Designing a minibinder for a hemerythrin-like protein

A proline at the start of a helix is the landmark of this site, its nonpolar ring lying against both helices of the starting binder. The target is a hemerythrin-like metal-binding domain-containing protein from Eubacteriales, and the binder is a 67-residue minibinder.

Target sequence: MAIKWRDSLAIGITEIDDQHKKLFEAIDKLFTACIQGKGKEEVVNTIKFLEDYTIVHFTDEQEMHKKYNYPERDAHRKIHDNFLKNFEKLKEQFEQEGASPLFISTINKQVVDWLIQHIGKADKAFAAFVKG

Starting binder: DNVMFEFFLDMNKMLPKIMEAYLKRQLAKLGPGGSKKAVAAARKDAAAIYKEMKQDNLDRYEAYLAQ

The two are predicted to dock like this:
């Protein structure tokens, strides 16, 4: 298990917290496939699953922002849109390099570090708005 | 717990495994006919990359702390 969920990441909204757990599971599967030397097709499948689940998660989050009339919902959506644009660049990098050390570094920075900080800032701000 | 610190620790634990898998793939590209010189060069390159990834992991965590 390369990457694991930590309870301190919970924002206190069960549906969102459950989806964040599944995002970490998907990232862990991607790292594990790279470390185990899985074939290119299997790694591509884990990348595709991570992207697909991220889109579902962002959509669900943004619907919840609308439900609660969250005033920062448009700024939050732009952050999500930028992540998906950067994710396209990450997919292109994998096609060029495979599961190289540089690709692993890019996942760490553009996906994992980003997700932890996004949850801890933007998503927790939404949770605080809901509780307030 | 600082989740970014825990991720830093997890990555340091995983880096040797990542580099072992990488080296195995590089050696496989040489095939059974790879010269001893080519094998030695691949091992040296992997060791250098390992040091860079360890430093990169630390640098990422320190940059997080500085913000």

Every structure and change in binding described here is a computational prediction, not an experimental observation. Each variant is built on the best design so far and compared with it.

1. Q: Would Y22R change how the binder holds the target? A: Yes, it is predicted to bind more weakly. Y22, on the binder's first helix, rests against target P101. With arginine there, the binder cannot be placed reliably, so the new contacts are unknown. A flexible, charged chain may be a poor partner for proline.

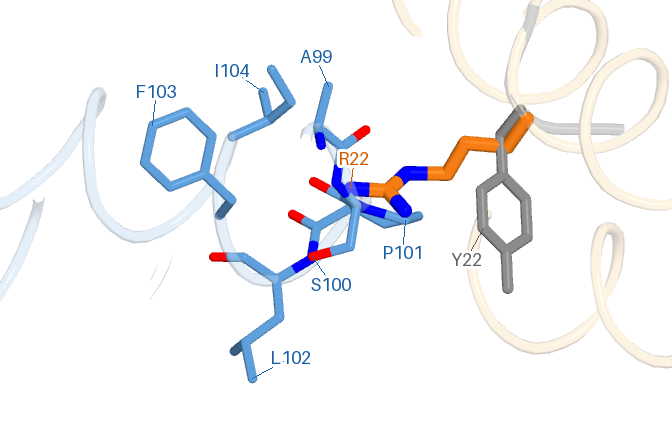
Y22R laid onto the earlier design's pose near target P101, with the old side chain gray, the new one orange and target residues blue. In every panel, a dashed line is a polar contact in that particular model; only those that persist from model to model count as bonds in the text.

2. Q: What is the likely effect of F7N? A: Likely a gain in binding, and the mutation is kept. On the first helix, phenylalanine lies against target I3, N108, V112 and I116. Asparagine still touches I116 and hydrogen-bonds to N108 and D113, which suggests that satisfying these polar groups outweighs bulk. Elsewhere, binder D1 and M4 gain contacts with target S8 and Q117, while binder A21 and M53 leave target I35 and I104, respectively.

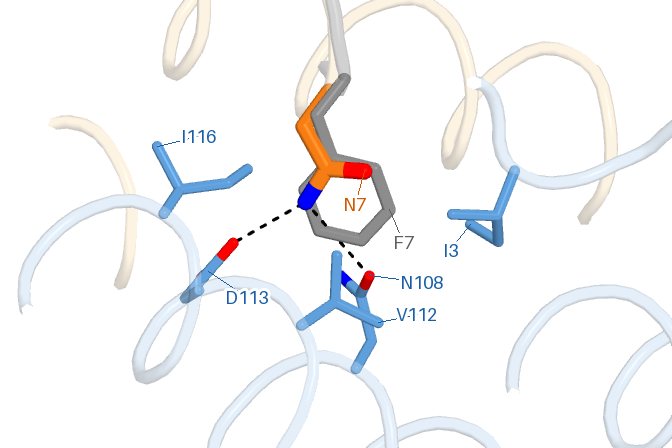
F7N among target I3, N108, V112, D113 and I116.

3. Q: Is it correct that D1H+Y22F outperforms the best design so far? A: No, it is predicted to underperform. At the binder's N-terminus, histidine gives up aspartate's hydrogen bond to target S8. F22 still meets target P101 but lacks tyrosine's hydroxyl. Either mutation could be responsible.

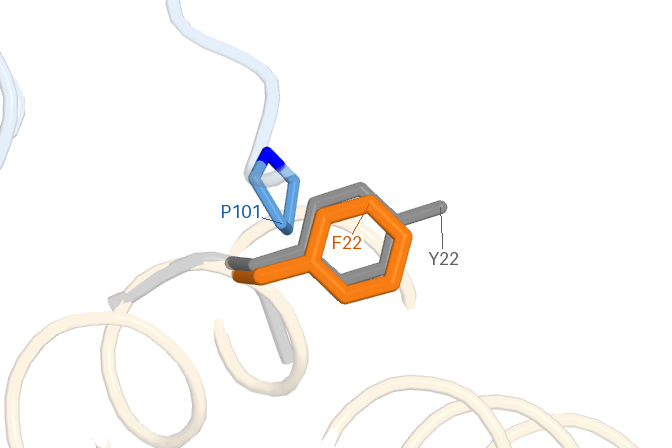
Y22F beside target P101.

4. Q: Does Q67M improve binding? A: No, modelled binding is neither better nor worse, so Q67 stays. This last residue of the binder hydrogen-bonds to target Q117, which methionine only grazes. A bond at a presumably mobile chain end seems to be worth little.

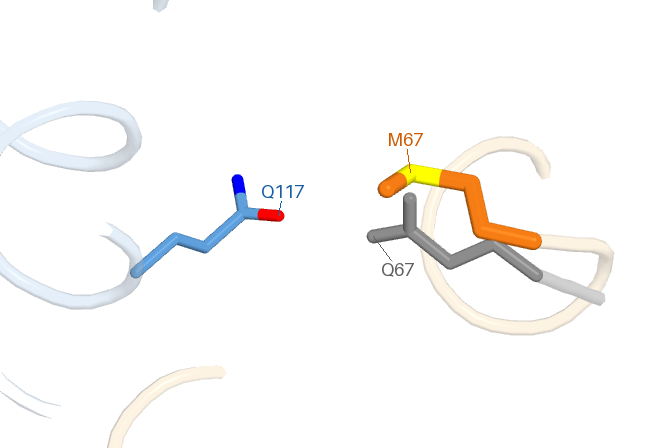
Q67M beside target Q117.

5. Q: After M11F, does binding go down? A: No, it is predicted to go up, and F11 is carried forward. On the first helix, methionine contacts target N108, whereas phenylalanine covers S105 as well. Binder M14 also gains a contact with target F31. The broad, rigid ring probably fills the space against the target helix better.

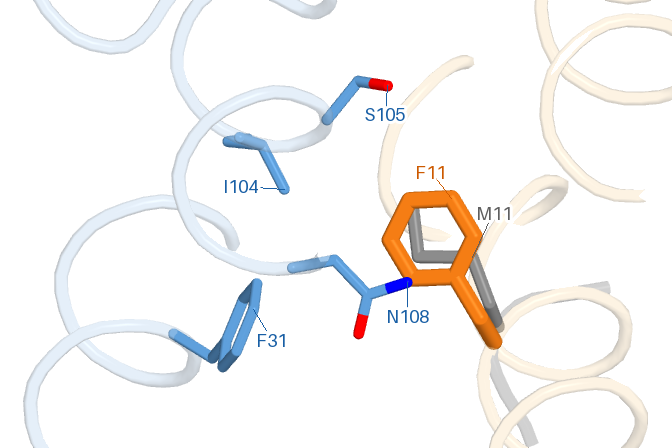
M11F with target F31, I104, S105 and N108.

6. Q: True or false: Y22K and the best design so far bind about equally? A: False, the variant is predicted to bind far worse. Lysine replaces the ring lying on target P101, and no trustworthy arrangement of the complex emerges. As with arginine, a charged chain appears to be a poor substitute.

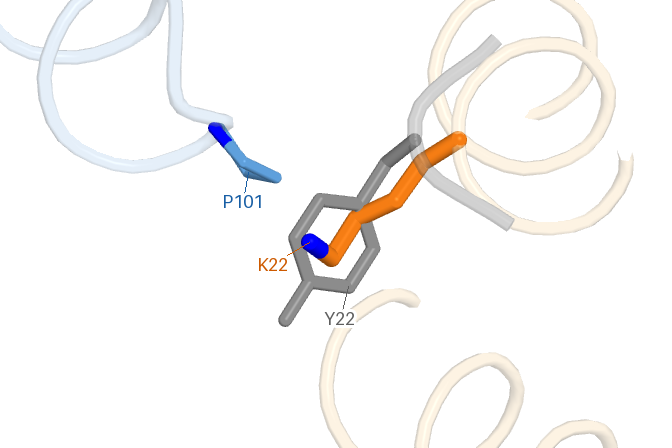
Y22K beside target P101.

7. Q: Would I49T make any difference to binding? A: Essentially none is predicted, and I49 stays. From the binder's second helix, both isoleucine and the smaller, more polar threonine touch target P101. This position seems to tolerate either branched side chain.

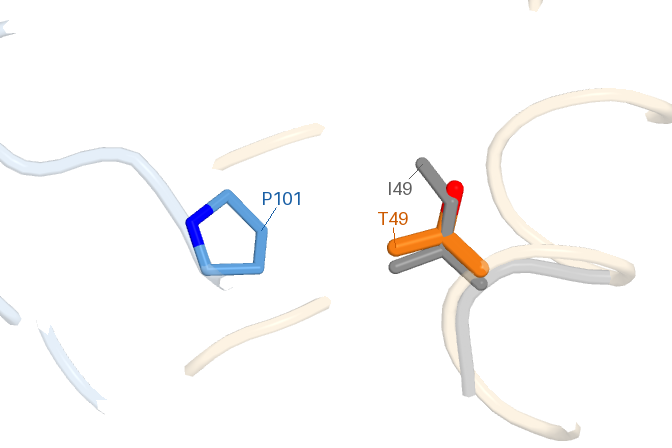
I49T beside target P101.

8. Q: What is Y22L likely to do? A: It likely weakens binding. Leucine keeps tyrosine's contact with target P101, but binder I18 and I19's neighbouring stretch of helix is less engaged: positions 18 and 19 both lose the proline, and binder F11 loses target S105. Being nonpolar is apparently not enough, and a flat ring may help seat the whole first helix.

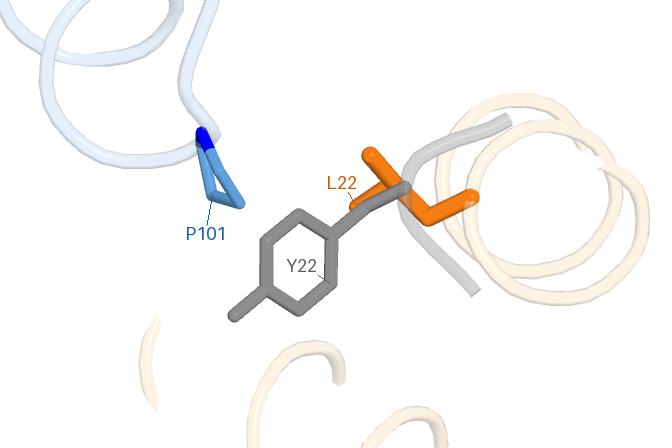
Y22L beside target P101.

9. Q: Is it fair to say that N7F+I18W outperforms the best design so far? A: No, its computed binding is weaker. F7 trades the hydrogen bonds to target N108 and D113 for nonpolar contacts. Further along the first helix, W18 keeps isoleucine's target partners I35, P101 and I104 and adds S100, while several other contacts shift. Undoing F7N plausibly hurts, but the tryptophan's own effect cannot be separated.

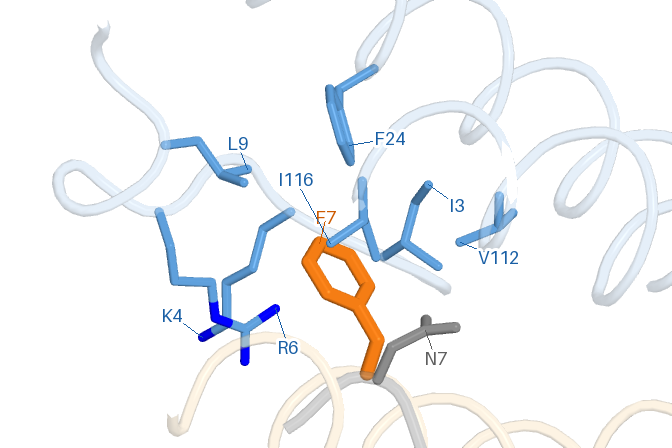
N7F with target I3, V112, I116 and nearby residues.

10. Q: Is V3I+N57Q an improvement? A: No, it is a large predicted regression. On the first helix, binder V3 touches target R6, L9 and I116, and isoleucine loses R6. On the second, N57 only brushes target N108, and glutamine finds no lasting partner. Binder M14 also loses target I35. These modest changes do not explain so large a drop.

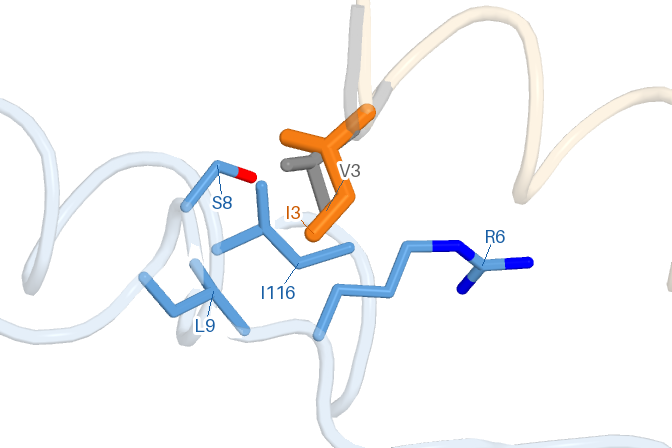
V3I with target R6, S8, L9 and I116.

11. Q: Does binding fall after M53L? A: No, it is predicted to rise, and L53 is kept. On the second helix, methionine touches target P101, while leucine reaches both P101 and S105. Its branched, less flexible shape may fit this turn of the target helix more snugly.

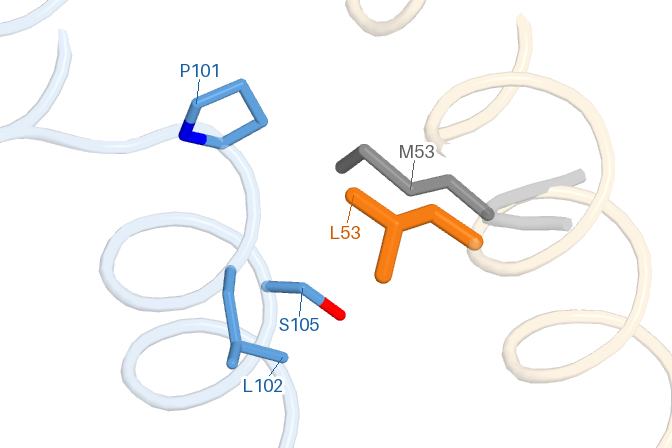
M53L with target P101, L102 and S105.

12. Q: True or false: M19I binds about as well as the best design so far? A: True, the two are predicted to be about equal, and the variant is set aside. Methionine and isoleucine both contact target P101 from the first helix, so either nonpolar chain seems adequate.

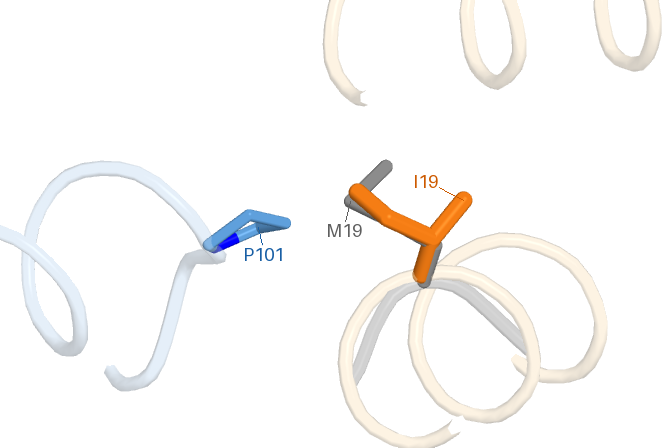
M19I beside target P101.

13. Q: Would N7Q alter binding? A: Yes, it is predicted to become much weaker. Glutamine keeps the hydrogen bond to target N108 and the contact with I116, and adds V112, but loses the bond to D113. The amide group is the same, so the extra carbon probably puts it out of position to serve both partners.

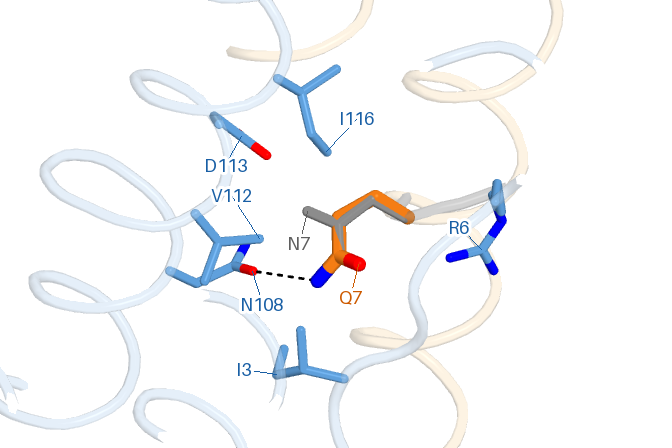
N7Q among target N108, V112, D113 and I116.

14. Q: What should we expect from M4N? A: A large loss in modelled binding. On the first helix, methionine stretches across target D113, I116 and Q117, whereas asparagine hardly reaches the last two. Binder Q67 also loses its hydrogen bond to Q117. Since Q67M gives up that bond without clear cost, the missing nonpolar packing is the likelier cause.

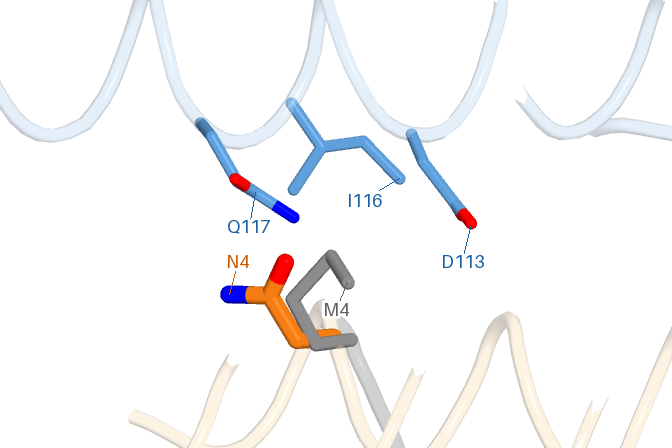
M4N with target D113, I116 and Q117.

15. Q: Is it correct that Y22A+Y64W beats the best design so far? A: No, it is predicted to fall far behind. Alanine still touches target P101, but binder I49 no longer does. On the second helix, W64 lies against target Q117 as tyrosine does. Losing the ring at position 22 is a reasonable suspect, though neither mutation is tested alone.

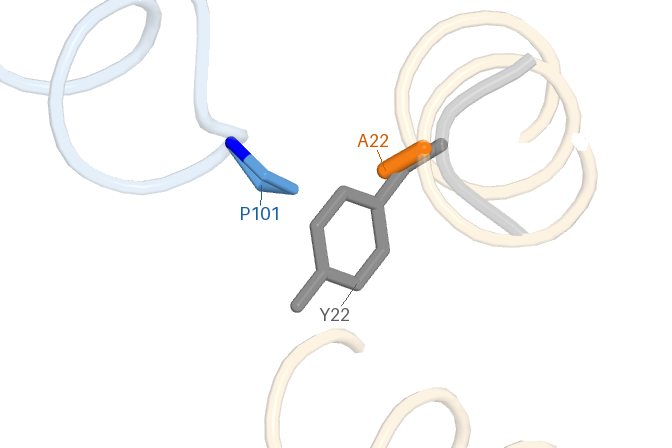
Y22A beside target P101.

16. Q: Does V3I+N7R improve binding? A: No, the prediction is a regression. Isoleucine keeps valine's target partners this time. R7 hydrogen-bonds to target N108 and forms a salt bridge with D113, but binder M4 loses target I116, binder D10 loses its salt bridge to target R6, and binder M14 shifts from target A2 to M1. The long arginine may disturb its neighbours, although V3I could also contribute.

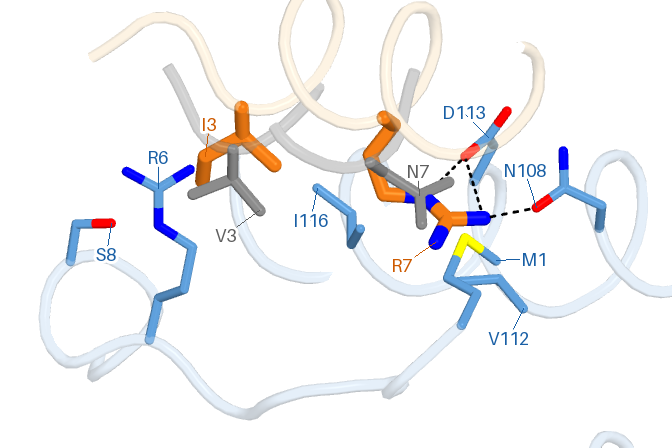
V3I+N7R with target R6, N108, V112, D113 and I116.

17. Q: Does binding drop with D10E+M19I? A: No, it is predicted to strengthen, and both mutations are kept. On the first helix, D10 forms a salt bridge with target R6, while the longer E10 lies against target I3 instead. I19 keeps the contact with target P101, and binder N7 and M14 gain target I3 and M1, respectively. M19I alone makes no clear difference, which points to D10E or the pairing, perhaps through a closer fit to the target's N-terminal loop.

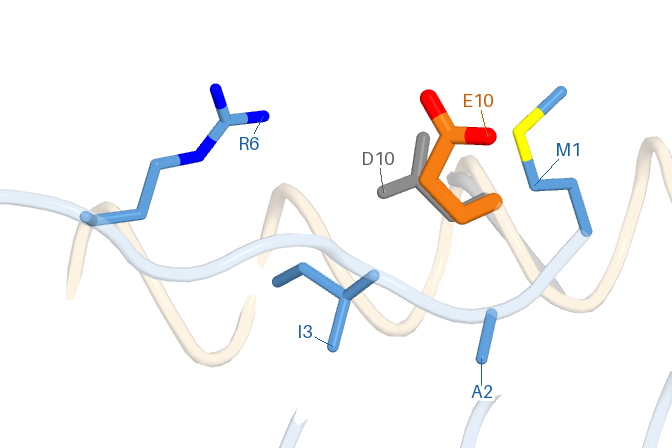
D10E with target M1, A2, I3 and R6.

The best design overall carries F7N+D10E+M11F+M19I+M53L. It is predicted to bind far better than the start, and its interface is modelled with confidence.

Final binder: DNVMFENFLEFNKMLPKIIEAYLKRQLAKLGPGGSKKAVAAARKDAAAIYKELKQDNLDRYEAYLAQ

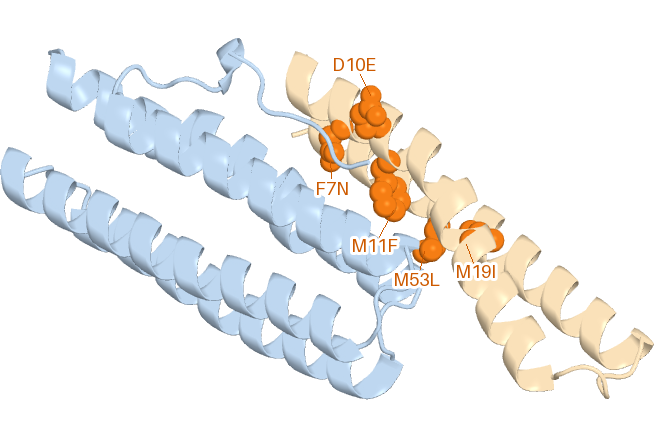
The whole final complex, with the target pale blue, the binder pale orange and side chains that differ from the start as orange spheres.

The predictions favor a binder that surrounds target P101 with uncharged, largely nonpolar side chains. Tyrosine is the best residue tried at binder position 22, supported by I18 and L53, while position 19 accepts methionine or isoleucine and position 49 isoleucine or threonine. Further along the target helix, they favor an aromatic F11 over S105 and N108, a short polar N7 bonding to both N108 and D113, and a long nonpolar M4 across D113, I116 and Q117. Binder E10, in the company of I19, appears to suit the loop around target I3.

The same predictions argue against positive charge or loss of the ring at binder position 22, longer or bulkier side chains at position 7, and a short polar one at position 4. V3I appears only in losing pairs, so it warrants caution, while the terminal hydrogen bond from binder Q67 seems dispensable.